Researcher: The target is ferredoxin from Streptomyces, with this sequence: MSGRPDADRDTSAAAPESGAGTQTWRVRVDATACMGTGICAGVAPGRFRVRDGVSHPTDEFVPPTQQVVDAAESCPLEAISVTHRDTGARIAPEE

The starting minibinder is: SSSDKKDFMRRQIKKKFGEDMERFLRLRAANGGRTVPEVLALQEEVAAKILAEADRIMKALAA

A model of the two together, with the target as the first chain:
């Protein structure tokens, strides 16, 4: 076992494809849907900040991060979207 | 599981506050997407109720 980050793990994620395998997610908040409840900031501490009644992602682009998915799926306004940066494919919330 | 709990909480919030959320979002849209002072006051009231309910539900599910 080499311990190399790009060659470790027997999970399917360890060899996702021939490329570098880097995934970046885009986190957006729809200001026309958001009501500023703060659920996202509670679910994903440090990932969202509510300002002037609207939630804002601390970082628009993040590595795959479960807390961000959790926040998007917890928002009752469905104002948070998480998409794959390269393809735009929806990661969260589902449908 | 954790995903099921979030889905349950979200559905309960929509069930209890769905009409208030819809009415507020329509009001904001009617104002060009702007949150004028009167709309902001209503927004804060409804948002506070939603946050309190979501927190209560998630705490109950964690017990």
């Amino acid at each position: 076992m080499s311990g190399r980050p790009d060659a470790d793990r027997d999970t399917s994620a360890a060899a996702p494809e021939s490329g570098a395998g880097t995934q970046t997610w885009r986190v957006r908040v729809d200001a026309t849907a958001c009501m500023g409840t703060g659920i996202c900031a509670g679910v994903a501490p440090g990932r969202f900040r509510v300002r002037d009644g609207v939630s804002h992602p601390t970082d628009e682009f993040v590595p795959p991060t479960q807390q961000v998915v959790d926040a998007a799926e917890s928002c009752p306004l469905e104002a948070i979207s998480v998409t794959h940066r390269d393809t735009g494919a929806r990661i969260a919330p589902e449908e | 599981s954790s995903s099921d709990k979030k889905d349950f909480m979200r559905r309960q919030i929509k069930k209890k506050f769905g009409e208030d959320m819809e009415r507020f979002l329509r009001l904001r849209a009617a104002n060009g997407g702007r949150t004028v002072p009167e709309v902001l006051a209503l927004q804060e009231e409804v948002a506070a109720k939603i946050l309190a309910e979501a927190d209560r539900i998630m705490k109950a599910l964690a017990a």

Modeller: All structures and binding outcomes here are computed predictions, not measurements.

Researcher: In the binder's first helix, R28 hydrogen-bonds to the backbone of target A31 and C34. What does R28L do?

Modeller: It ranks far lower than the start, which remains the current lead. No reliable pose emerges, but leucine's side chain cannot donate hydrogen bonds, so an anchor to this target loop is probably lost.

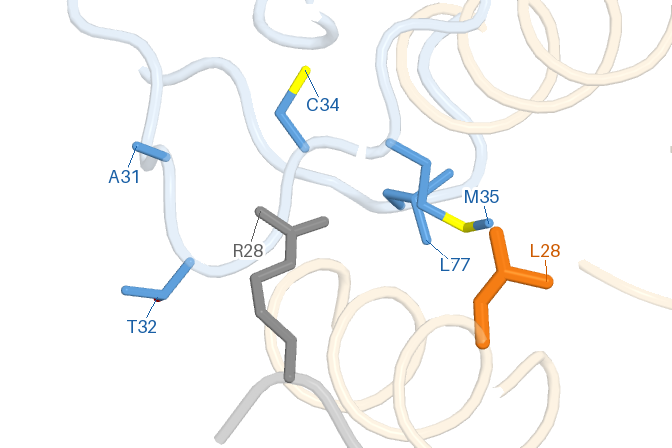
R28L overlaid on the lead's pose, with the old side chain gray, the new one orange, and target A31, T32, C34, M35 and L77 blue. The close-ups each come from a single predicted structure, whose polar contacts are dashed; only those that persist from model to model count as bonds in the text.

Researcher: Q43, in the binder's second helix, hydrogen-bonds to the backbone of target M35 and G53. How does Q43Y fare?

Modeller: It is predicted to bind worse, and its placement is uncertain. A rigid tyrosine ring probably cannot reproduce the bonds made by glutamine's flexible amide side chain.

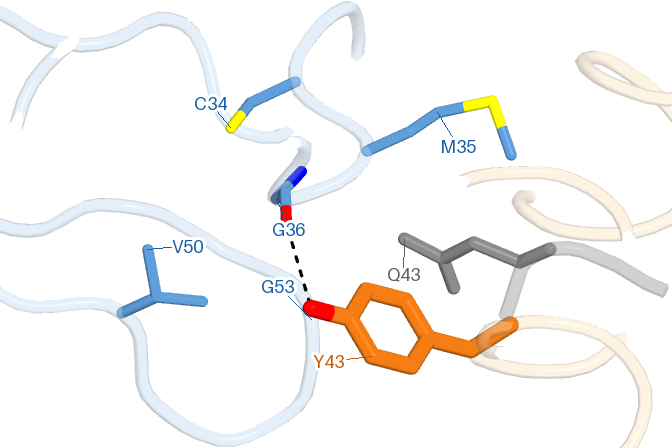
Q43Y beside target M35, G36 and G53.

Researcher: Further along that helix, A54 rests against target I39. What about A54I?

Modeller: That design ranks far lower. Its contacts cannot be read with confidence, though a branched side chain may be too bulky where alanine's methyl group fits.

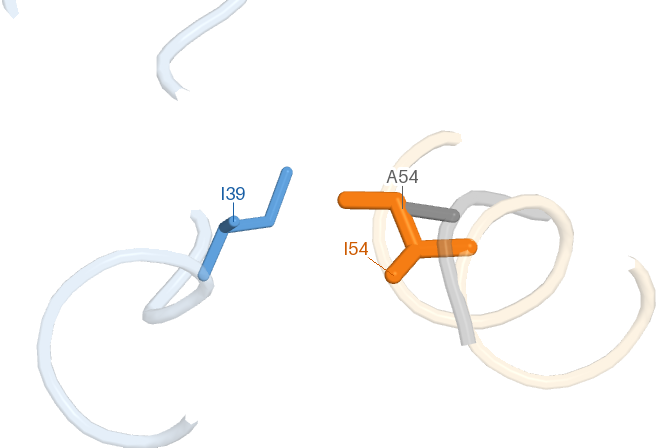
A54I overlaid on the lead's pose, beside target I39.

Researcher: Binder A47, also in the second helix, touches target T37. What happens with A47R?

Modeller: The ranking is about level, so the substitution is not kept. Arginine still touches T37. Elsewhere, binder K6 gains contact with target V43 and S74 but loses its salt bridge to D70, and binder M21 and A54 lose contact with target M35 and I39, respectively. Arginine seems tolerated without adding anything.

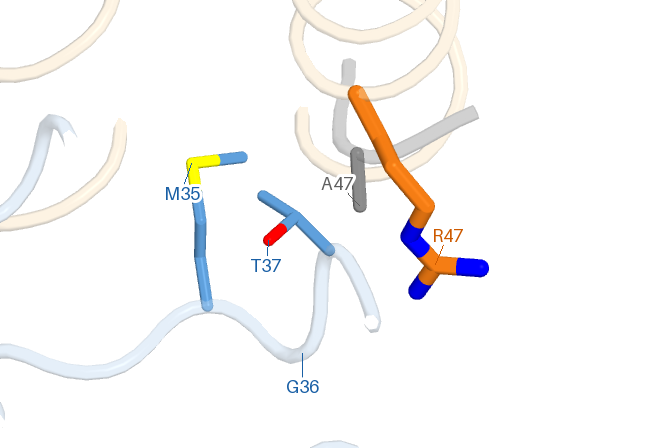
A47R beside target M35, G36 and T37.

Researcher: A turn away, binder L51 lies against target I39. And L51T?

Modeller: Predicted binding is worse, with no dependable pose. Shorter and more polar, threonine probably covers the hydrophobic I39 less well.

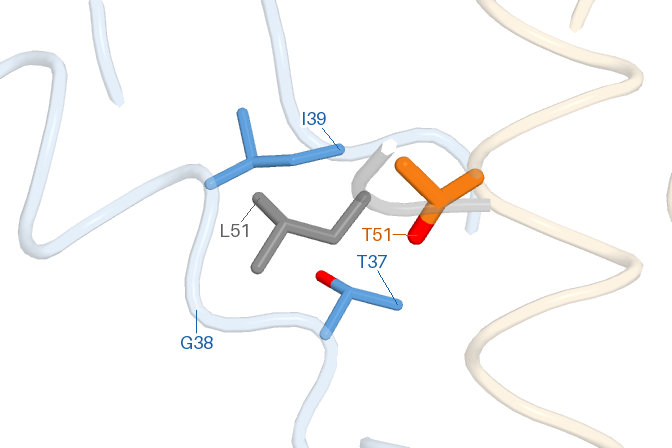
L51T with target T37, G38 and I39.

Researcher: In the binder's first helix, I13 contacts target P76. How does I13E compare?

Modeller: It ranks lower. The bound arrangement is unresolved, but placing a charge against proline's nonpolar ring is likely to be costly.

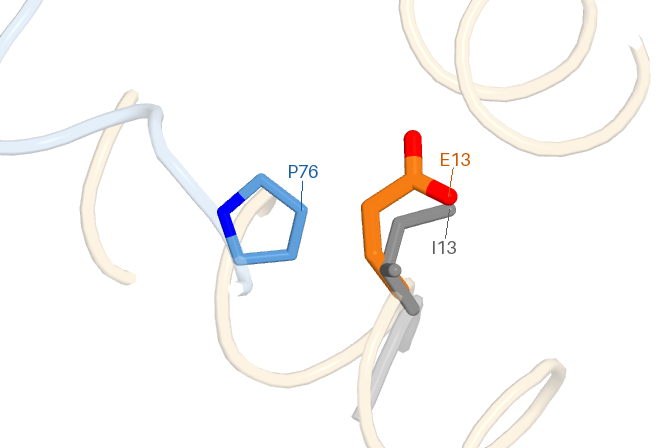
I13E beside target P76.

Researcher: Back at binder R28, which bonds to the backbone of target A31 and C34, what does R28E give?

Modeller: It is predicted to bind far worse, and it has no trustworthy pose. Like leucine, glutamate cannot donate side-chain hydrogen bonds to backbone carbonyls, which could explain both results.

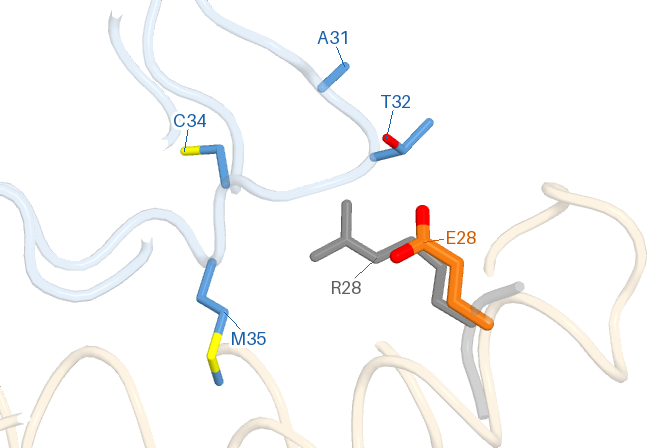
R28E overlaid on the lead's pose, near target A31, T32, C34 and M35.

Researcher: K14, in the binder's first helix, forms a salt bridge with target E78. What about K14S?

Modeller: The design ranks lower, and its contacts are uncertain. Serine is short and uncharged, so the missing salt bridge is the likely cause.

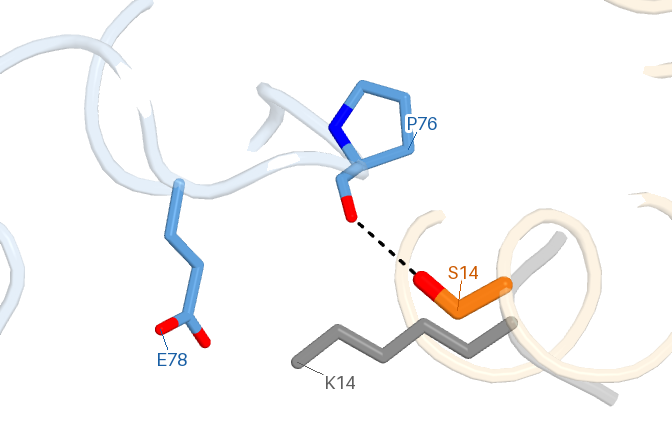
K14S with target P76 and E78.

Researcher: I50, in the binder's second helix, sits against target M35 and T37. How does I50F do?

Modeller: Predicted binding is far worse. There is no clear pose to inspect, but the broad aromatic ring may crowd the target loop.

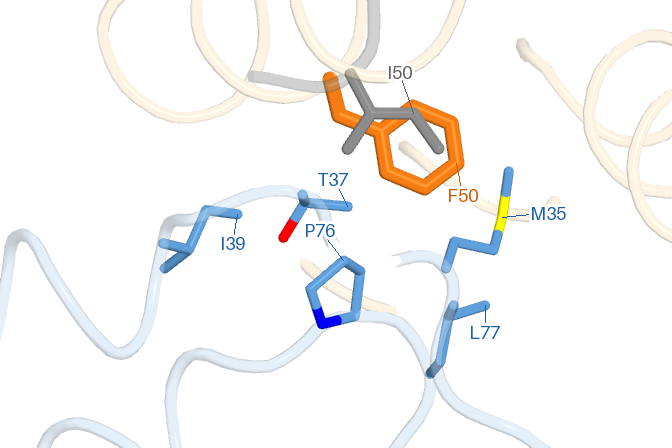
I50F among target M35, T37, I39, P76 and L77.

Researcher: And I50T, at that same contact with target M35 and T37?

Modeller: It ranks lower than the current lead. Threonine keeps contact with T37 but loses M35. Together, these substitutions suggest a snug hydrophobic site sized for isoleucine.

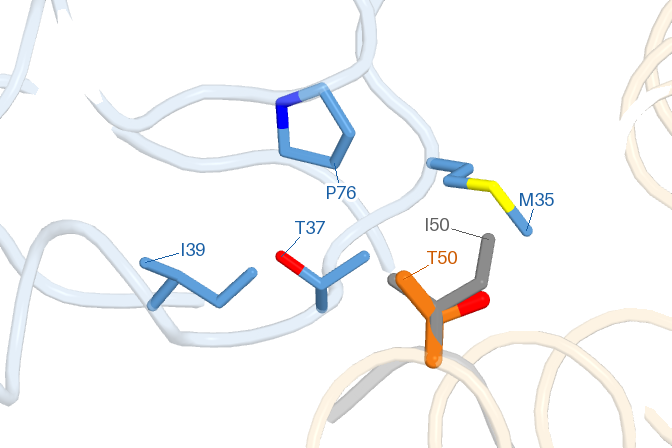
I50T among target M35, T37, I39 and P76.

Researcher: Returning to binder I13, against target P76, what does I13M do?

Modeller: It is predicted to bind worse and cannot be placed reliably. Since both glutamate and methionine fall short, isoleucine's compact branched shape may matter alongside its hydrophobicity.

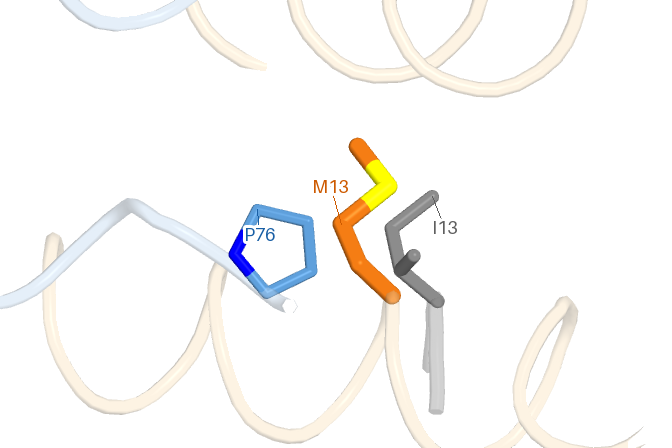
I13M beside target P76.

Researcher: K6, early in the binder's first helix, touches target D70 and E73 and forms a salt bridge with D70. What happens with K6Y?

Modeller: This design ranks higher and becomes the current lead. Tyrosine gives up the salt bridge but contacts target V43 and S74 as well as D70 and E73. Binder K14 also gains contact with target P76, while binder L25 leaves target A33. Broader packing against the target's helices plausibly outweighs the lost charge pair.

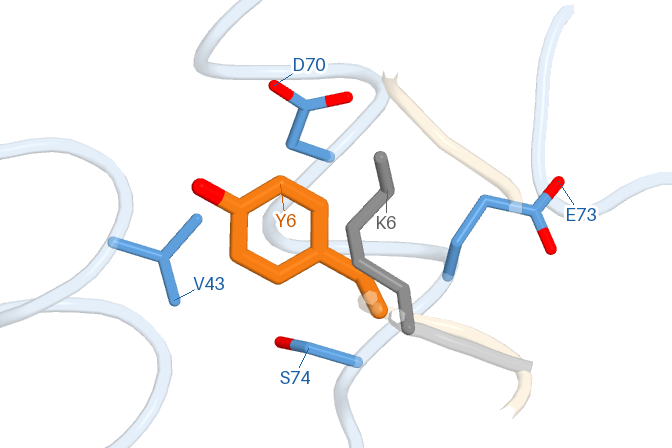
K6Y with target V43, D70, E73 and S74.

Researcher: With binder Y6 now against target V43, D70, E73 and S74, how does Y6L compare?

Modeller: Predicted binding is essentially unchanged, and tyrosine stays. Leucine keeps those contacts except E73, while binder M9 loses target S74. A sizeable hydrophobic group seems sufficient here, aromatic or not.

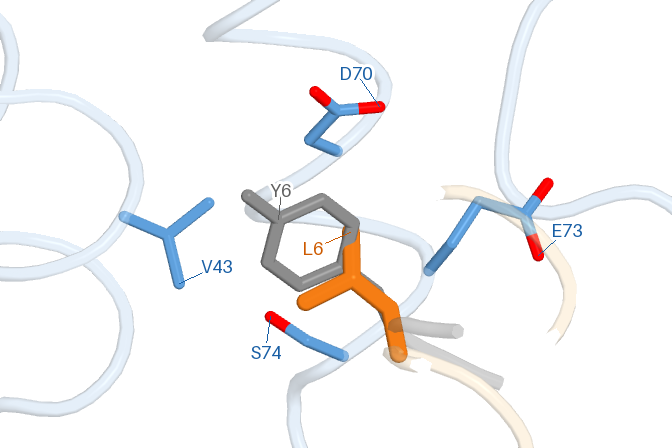
Y6L with target V43, D70, E73 and S74.

Researcher: What about A47Y, where the binder's alanine touches target T37?

Modeller: It ranks lower. Tyrosine keeps the T37 contact and hydrogen-bonds to its backbone, and binder L25 regains target A33. However, binder Q43 loses its bond to target G53, and binder A54 leaves target I39. Arginine also cost that I39 contact without lowering the rank, so the rigid ring's disturbance of Q43 may matter more.

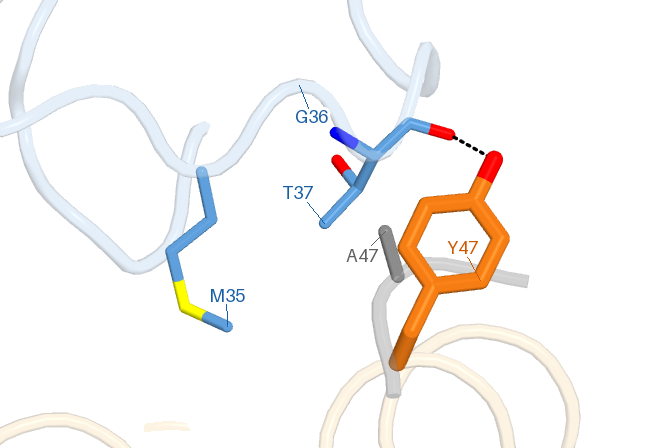
A47Y beside target M35, G36 and T37.

Researcher: F24, in the binder's first helix, leans on target M35. What does F24V give?

Modeller: It is predicted to bind far better, and joins K6Y in the current lead. Valine touches M35 too, so the contacts do not explain the gain. Perhaps the smaller side chain lets the loop settle more comfortably.

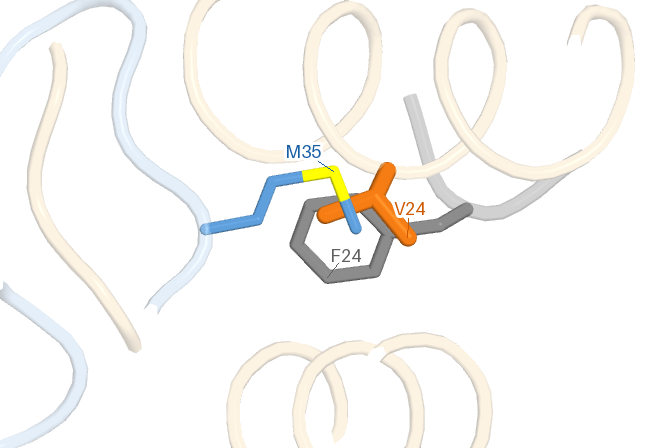
F24V beside target M35.

Researcher: D7, in the same binder helix, only grazes target E73. How does D7R fare?

Modeller: It ranks higher and is carried forward. Arginine lies against target E73 and forms salt bridges with E73 and E94. Binder S2 and S3 gain hydrogen bonds to target Q66, and S3 also to target D70, although binder R10 loses a salt bridge to target E78. Replacing a negative charge with a positive one probably suits this acidic patch.

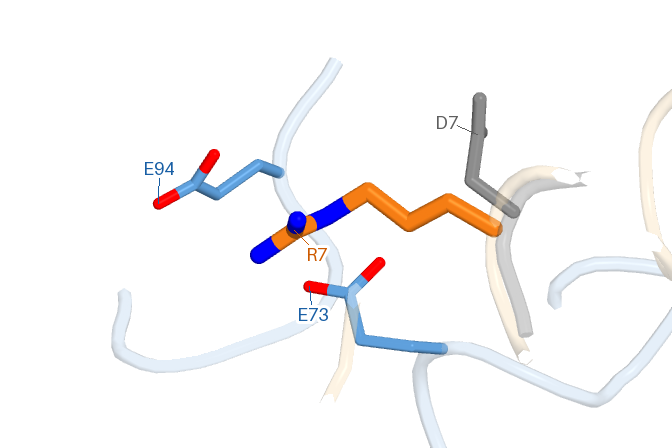
D7R with target E73 and E94.

Researcher: M21, also in the binder's first helix, contacts target M35, P76 and L77. What about M21Y?

Modeller: Predicted binding is worse, so methionine stays. Tyrosine retains M35 and L77 but loses P76, while binder R10 regains its salt bridge to target E78. Flexible methionine probably follows this hydrophobic surface better than a flat ring.

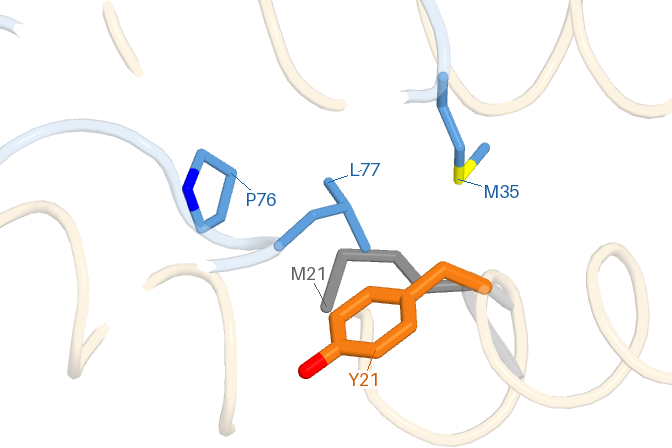
M21Y with target M35, P76 and L77.

Researcher: Which design ranks highest overall?

Modeller: K6Y/D7R/F24V, which is predicted to bind far better than the start and has a confidently modelled interface. Its sequence is: SSSDKYRFMRRQIKKKFGEDMERVLRLRAANGGRTVPEVLALQEEVAAKILAEADRIMKALAA

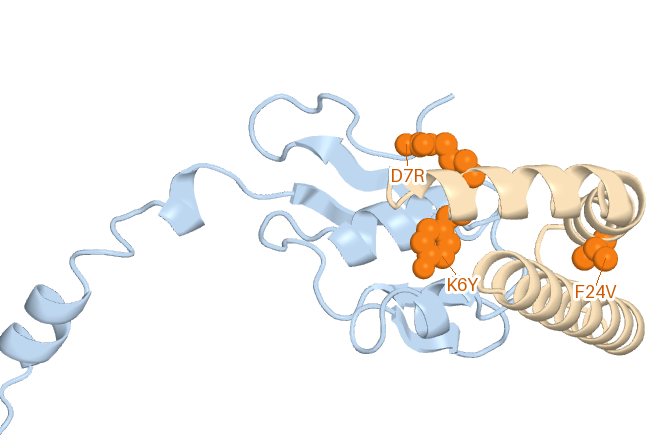
The whole complex, with the target pale blue, the binder pale orange and the K6Y/D7R/F24V side chains as orange spheres.

Researcher: What does this target want from a binder?

Modeller: The predictions favor hydrogen-bond donors for the target's loop backbone, supplied by binder R28 and Q43, and closely fitted hydrophobic side chains. Binder M21 and V24 cover target M35, binder I13 meets target P76, binder I50 meets target T37, and binder L51 and A54 meet target I39. Tyrosine or leucine suits binder position 6, beside target V43 and S74. Positive charges at binder positions 7 and 14 complement target E73, E94 and E78.

They disfavor removing those donors or the charge at binder position 14, putting polar residues at 13, 50 or 51, and exchanging I13 for methionine. Bulk also needs care: aromatic rings at binder positions 21, 24, 43, 47 and 50, and isoleucine at 54, all rank below the smaller or more flexible alternatives.